A glutamate on a helical face of the target, with the nanobody's CDR1 and CDR3 both resting against it, is the centrepiece of this strongly acidic site. The target is a DUF86 domain-containing protein from Fastidiosibacteraceae, possibly just one domain of it.

Target sequence: MIAERLQIFAKRMDKLNKHIKALDEYKALIDQMLKRQNIYNPQIFENLAVQDKAVLDAYLKRFSSVQDFLGAKIWSMMFGFVGIPAKAMTEVLYHAVKEGILDSLENWIEIREIRNELAHDYPDELEDALRDLQFCVDRYDALKAYYDNTLAFCAKHKVLK

Starting nanobody (VHH): QVQLQESGGGLVQAGGSLRLSCAASGSIRSATLNTWYRQAPGKQREWVATMTRRRKLFYASSVEGRFTLSRDNAKNTVYLQMNSLKPEDTAVYYCNLEYYNSQYWGQGTQVTVSS

Computed backbone of the complex, before any changes:
Amino acid sequence: MIAERLQIFAKRMDKLNKHIKALDEYKALIDQMLKRQNIYNPQIFENLAVQDKAVLDAYLKRFSSVQDFLGAKIWSMMFGFVGIPAKAMTEVLYHAVKEGILDSLENWIEIREIRNELAHDYPDELEDALRDLQFCVDRYDALKAYYDNTLAFCAKHKVLK
Amino acid sequence: QVQLQESGGGLVQAGGSLRLSCAASGSIRSATLNTWYRQAPGKQREWVATMTRRRKLFYASSVEGRFTLSRDNAKNTVYLQMNSLKPEDTAVYYCNLEYYNSQYWGQGTQVTVSS
Repeated sequence: MIAERLQIFAKRMDKLNKHIKALDEYKALIDQMLKRQNIYNPQIFENLAVQDKAVLDAYLKRFSSVQDFLGAKIWSMMFGFVGIPAKAMTEVLYHAVKEGILDSLENWIEIREIRNELAHDYPDELEDALRDLQFCVDRYDALKAYYDNTLAFCAKHKVLK
Repeated sequence: QVQLQESGGGLVQAGGSLRLSCAASGSIRSATLNTWYRQAPGKQREWVATMTRRRKLFYASSVEGRFTLSRDNAKNTVYLQMNSLKPEDTAVYYCNLEYYNSQYWGQGTQVTVSS
């Protein structure tokens, strides 16, 4: 039971690492775009090459995968190994804040809601969509910190090798 | 720039109800989050509940099922309905609005629940 669950957790951590590496690659490409032009300007955005727009879409997909995987697949299971029972998502997030993994529960909610709106309920105004896009790109550092803090927690509590 | 005014606090017997209001000087429709916090004497400020701009609702486990967030865009006001109040709900309650991480706070309103 415990050994089997640790194997599952290790595989989840490997998958999370792959999502992070892909996110890093797309963020670097976005940084290159931003050096050349203000992609959050509506006129500039509308004239972006299809390839550049595809990078933005790929970034948002990986951004979403990282956040959802951390919350739904990693933290609940991780806390279970150290005797912290958390079944509801808000309980999982509360403990992530208490352990210094997550900066605040409300920042997590904001990130998730804005990225979902951008992906599923595209804002009526392009300027609003670009503001949401800029927010998601700017919050790359936050997701990276959550990931790094997760690794530190796992190392501290010897949940992974 | 955005100013918030809480109201509706007071003294109530255990099992009773109160409705807190948070009136904003700026548009609540454009806020990315509205959050209520509370702070009891000698304790750290704790998260109570959050409403997103699409009105998705999140509650701390200690208040879920008893507290309800809502808003009235026409009155530019957010509400926290508190039912089945317990003495442990005694605290100063703070309203917070967030616009892409820029936060604005009210002054707080006292809620006291007697046993």

Every structure and every effect on binding here is computed, not measured. Numbering is sequential along each chain, not by an antibody scheme.

That central glutamate is the target's Glu110, touched at the start by the binder's Thr32, Leu33, Glu98 and Tyr100. CDR2 faces the target's Glu113, Glu117, Asp121 and Asp132, while the binder's framework meets Leu105 and Glu106. All mutations below are in the binder.

The first variant combines p.Thr52Leu and p.Arg54Lys, and it underperforms badly in silico. In CDR2, Thr52 lies against the target's Glu113, while Arg54 lies along Glu117 and forms a salt bridge with Asp121. Leucine adds bulk, and lysine keeps the charge but has less reach. No reliable binding mode emerges, and either change could be responsible.

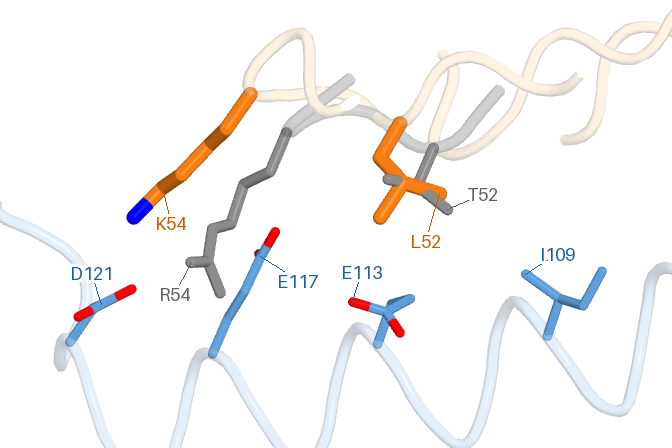
Binder mutations p.Thr52Leu and p.Arg54Lys near target Glu113, Glu117 and Asp121, with old side chains gray, new ones orange and target residues blue. The close-ups each come from a single predicted structure, whose polar contacts are dashed; a bond that most other predictions lack is treated as absent in the text.

With p.Asn101Gly in CDR3, the modelled interface improves. Asn101 only grazes the target's Asn107, Glu110, Phe135 and Arg139, whereas Gly101 hydrogen-bonds to Glu110 through its backbone. Glycine's flexibility probably lets the loop turn its main chain toward the carboxylate. This becomes the running best.

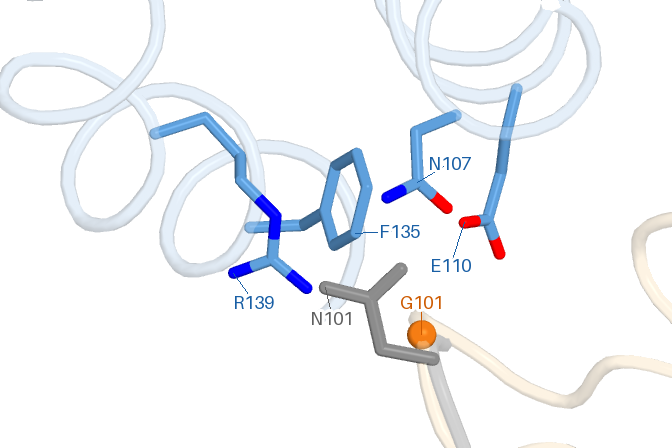
Binder mutation p.Asn101Gly with target Asn107, Glu110, Phe135 and Arg139.

Next is p.Arg54Trp, and predicted affinity is lower. Arg54 rests on the target's Glu117 and Asp121 and pairs with the latter's charge, which a neutral indole cannot do. The binder shifts, leaving Trp54 just brushing the target's Lys144 and Asp148, and binder Arg53 loses its salt bridge to Glu117. Arg54 seems to help position the whole loop, and it stays.

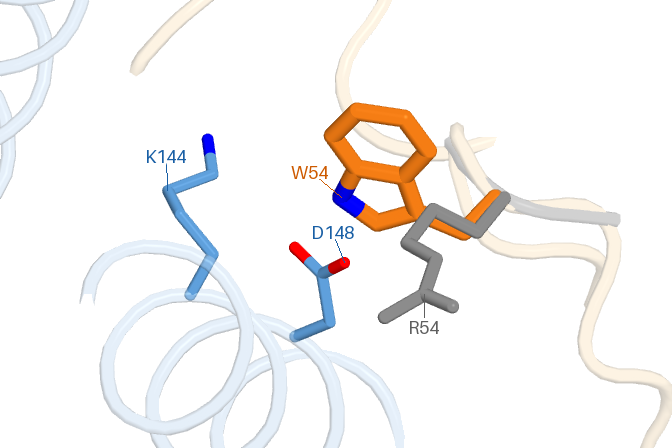
Binder mutation p.Arg54Trp near target Lys144 and Asp148, with the old binder laid onto the new pose.

Pairing p.Leu33Ile with p.Arg54Tyr makes the modelled interaction much weaker. Leu33 in CDR1 sits against the target's Glu106 and Glu110, and isoleucine moves its branch closer to the backbone. Tyrosine removes the charge that meets Asp121. The complex cannot be placed with confidence, so the two effects remain entangled.

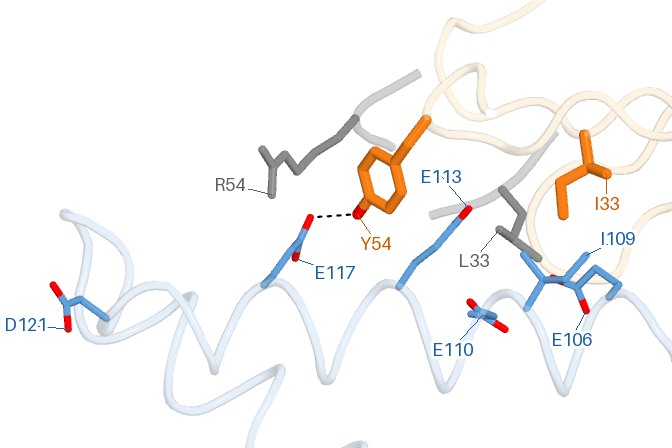
Binder mutations p.Leu33Ile and p.Arg54Tyr with target Glu106, Glu110, Glu117 and Asp121.

On its own, p.Thr52Gly is predicted to be very harmful. Thr52's contact with the target's Glu113 looks modest, yet without that side chain there is no convincing docked structure. Threonine may fill a small space and steady CDR2, whereas glycine would leave a gap and a looser backbone.

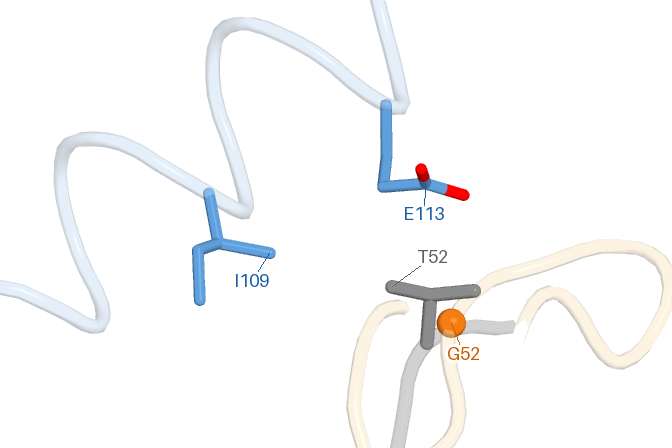
Binder mutation p.Thr52Gly beside target Ile109 and Glu113.

The variant carrying p.Arg54Ser and p.Gly101Asn underperforms the running best in silico. Ser54 makes a backbone hydrogen bond to the target's Glu117, and binder Arg53 gains packing there, but the salt bridge to Asp121 is gone. The restored Asn101 hydrogen-bonds to the target's Arg139 in place of glycine's bond to Glu110. The new contacts apparently do not repay the losses, though the cost cannot be divided between the mutations.

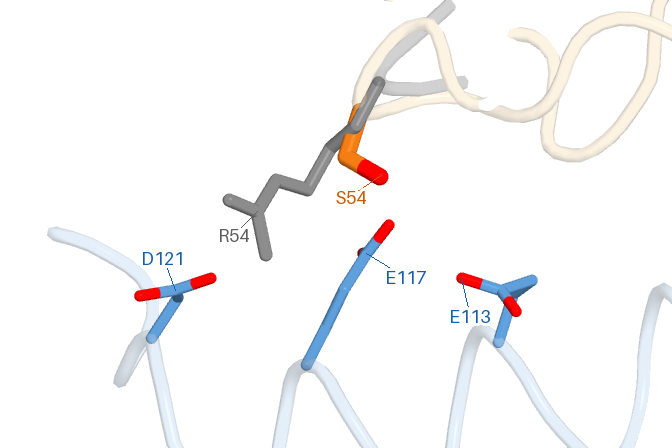
Binder mutation p.Arg54Ser with target Glu113, Glu117 and Asp121.

When p.Leu33Phe is made together with p.Gly101Ala, the modelled interface deteriorates sharply. A rigid ring might crowd the target's Glu106 and Glu110, where leucine sits, and alanine might disfavor the backbone shape that lets Gly101 bond to Glu110. With no trustworthy pose, both ideas are conjecture.

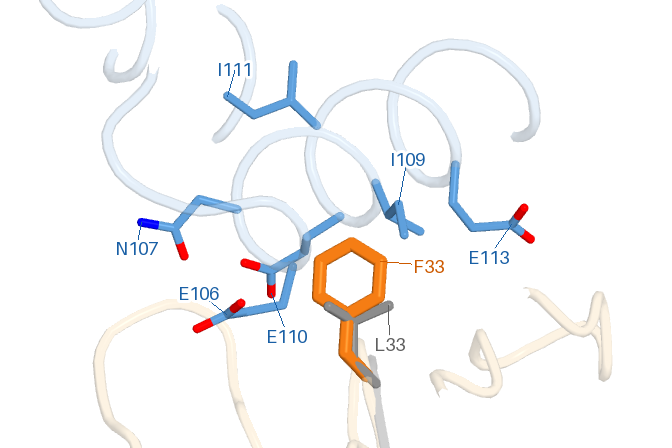
Binder mutation p.Leu33Phe near target Glu106 and Glu110, with the variant laid onto the earlier design's pose.

For p.Leu33Gln plus p.Ser102Glu, predicted affinity is higher. Gln33 keeps leucine's packing against the target's Glu106 and Glu110 and adds hydrogen bonds to their backbone, while binder Thr35 comes to rest on Glu106. A slender side chain with a polar tip plausibly suits this exposed helix. Position 102 in CDR3 has no lasting target contact as serine or glutamate, so Gln33 is the likelier contributor, but it is not tested alone. Both mutations join the running best.

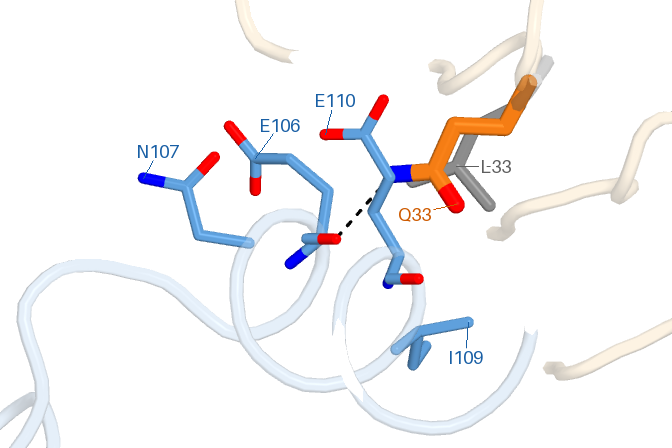
Binder mutation p.Leu33Gln with target Glu106, Asn107, Ile109 and Glu110.

A variant with p.Thr52Ser and p.Arg53Tyr falls far short of the running best in silico. Serine drops a methyl group from the residue touching the target's Glu113, and tyrosine removes the charge with which Arg53 bridges Glu117 and Asp132. No dependable complex is predicted, and the blame cannot be assigned to one change.

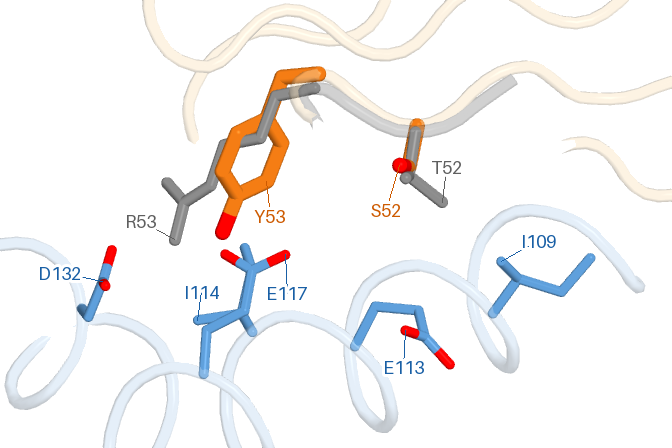
Binder mutations p.Thr52Ser and p.Arg53Tyr near target Glu113, Glu117 and Asp132, with the variant laid onto the earlier design's pose.

The mutation p.Thr35His in CDR1 is predicted to be harmless, though no real help. Histidine leans on the target's Glu106 as threonine does. Elsewhere, binder Arg53 gains packing on Glu117, while binder Trp47 and Thr50 lose touch with the target's Thr90 and Ile109, respectively. These changes may roughly cancel, and the running best keeps Thr35.

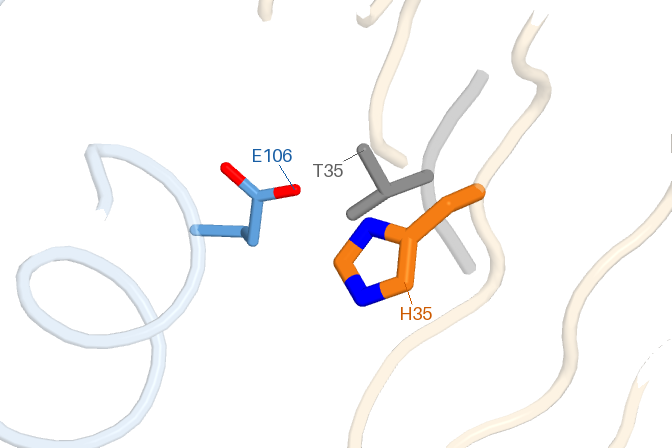
Binder mutation p.Thr35His beside target Glu106.

With p.Gln33His and p.Lys56Tyr, predicted affinity is much lower. Histidine is shorter and stiffer than glutamine and may miss the backbone of the target's Glu106 and Glu110. Tyrosine cannot reproduce the salt bridge from Lys56 in CDR2 to Glu113. The binder has no well-defined placement that could show which matters more.

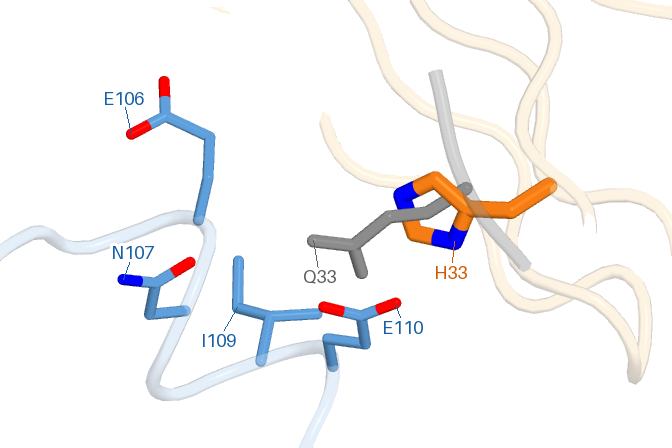
Binder mutation p.Gln33His with target Glu106, Asn107, Ile109 and Glu110.

The single mutation p.Arg53Asn makes the modelled interaction far weaker. Arginine's long, positive side chain links the target's Glu117 and Asp132, while asparagine is short and neutral. No credible pose remains, which suggests that this link is an important anchor.

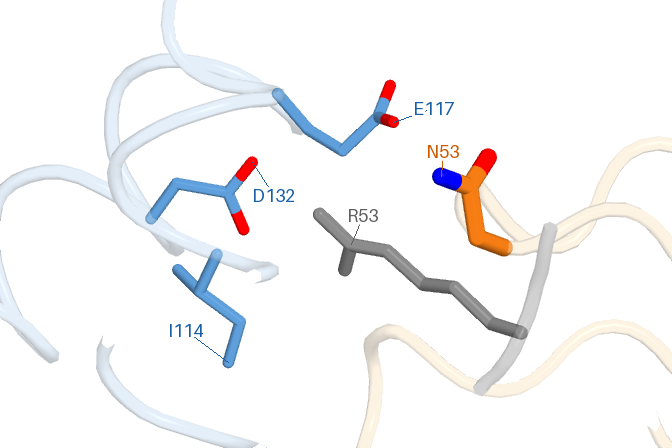
Binder mutation p.Arg53Asn near target Ile114, Glu117 and Asp132.

In CDR3, p.Glu98Arg is predicted to be helpful. Glu98 holds a negative charge close to the target's Glu110. Arg98 forms a salt bridge with that residue, lies against both it and Glu106, and hydrogen-bonds to Asn107. Binder Phe58 also picks up the target's Met89. In exchange, binder Gln33 loses its bond to the Glu110 backbone, and binder Thr35 and Trp47 come away from Glu106 and Thr90, respectively. Turning repulsion into attraction probably outweighs those losses, and this is the new running best.

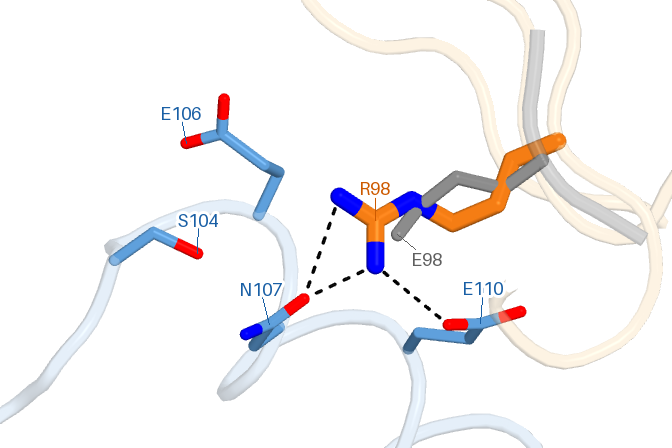
Binder mutation p.Glu98Arg with target Ser104, Glu106, Asn107 and Glu110.

With p.Arg53Ser, the modelled interface deteriorates. The salt bridges to the target's Glu117 and Asp132 disappear, and serine hardly reaches Glu117. As with asparagine, lost charge and length are the likely cause. The contacts do not explain why the setback is smaller here, and the two mutations are made in different backgrounds.

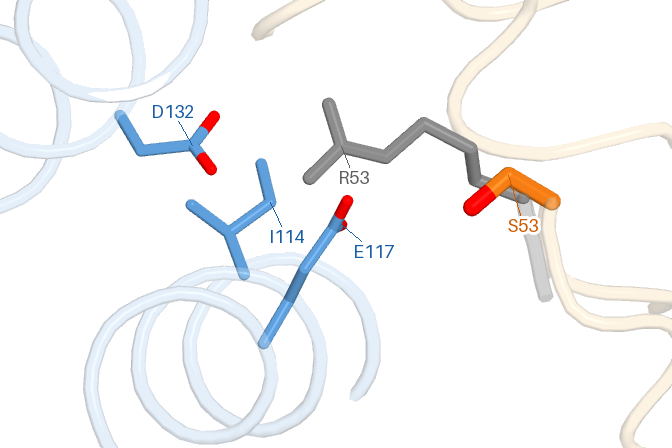
Binder mutation p.Arg53Ser near target Ile114, Glu117 and Asp132.

Combining p.Arg54Tyr with p.Arg98Asn gives a variant that underperforms in silico. Tyr54 still rests on the target's Glu117 but has no salt bridge to Asp121. Asn98 hydrogen-bonds to Glu106 and Glu110, replacing arginine's packing, its bond to Asn107 and its salt bridge. Binder Gln33 regains its bond to the Glu110 backbone and touches Ile109, binder Thr35 returns to Glu106, and binder Phe58 leaves Met89. Neutral contacts seem a poor substitute for charge pairs here, although neither mutation is isolated.

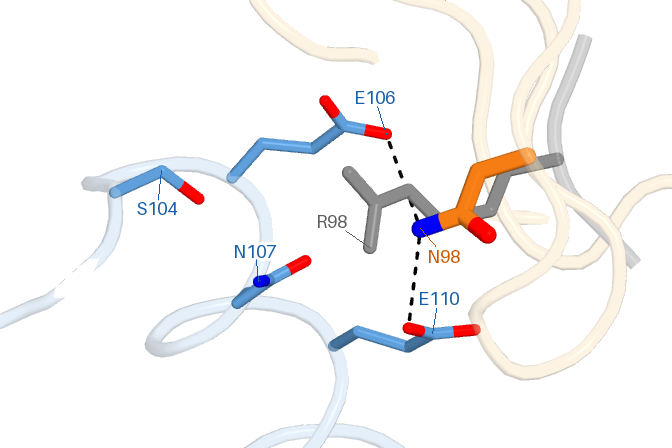
Binder mutation p.Arg98Asn with target Ser104, Glu106, Asn107 and Glu110.

The best design overall therefore carries p.Leu33Gln, p.Glu98Arg, p.Asn101Gly and p.Ser102Glu. It far outperforms the starting nanobody in silico, and its interface is predicted with confidence.

Final sequence: QVQLQESGGGLVQAGGSLRLSCAASGSIRSATQNTWYRQAPGKQREWVATMTRRRKLFYASSVEGRFTLSRDNAKNTVYLQMNSLKPEDTAVYYCNLRYYGEQYWGQGTQVTVSS

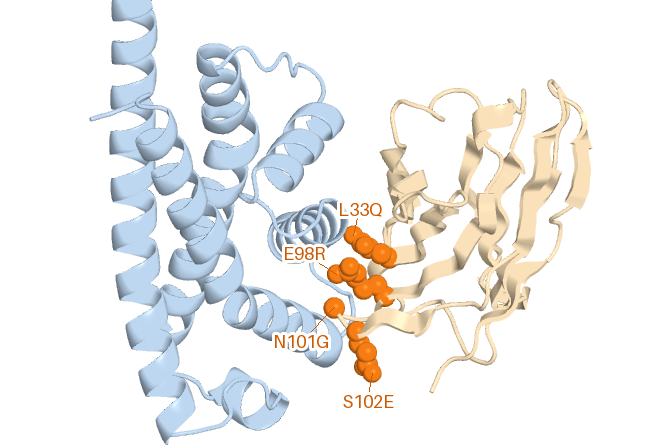
The whole final complex, with the target pale blue, the binder pale orange and side chains that differ from the start as orange spheres.

What the predictions favor against this target is long, positive side chains aimed at its acids. On the binder, that means Arg53 between the target's Glu117 and Asp132, Arg54 at Asp121 and Arg98 at Glu110. Lys56 pairs with Glu113 too, though it is never changed alone. Around the target's Glu110 and Glu106, the models favor hydrogen-bonding partners: the backbone of a flexible Gly101 and, less certainly, Gln33. Position 52 does best as threonine, tucked against Glu113, while position 35 tolerates histidine.

Other binder residues support the interface without having been varied. Thr32 bonds to the target's Glu110 and Tyr37 to Glu106, Trp47 covers Leu105, and Phe58 covers Met89 and Ile109. Tyr100 bonds to Glu110 and Asp132 while lying on Ile114, Arg131 and Phe135.

The predictions argue against placing an acid next to the target's Glu110, trading the CDR2 arginines for neutral residues, whether small or aromatic, or stripping the side chain from position 52. Rings or beta-branching at position 33 also look risky, but that evidence comes only from paired mutations.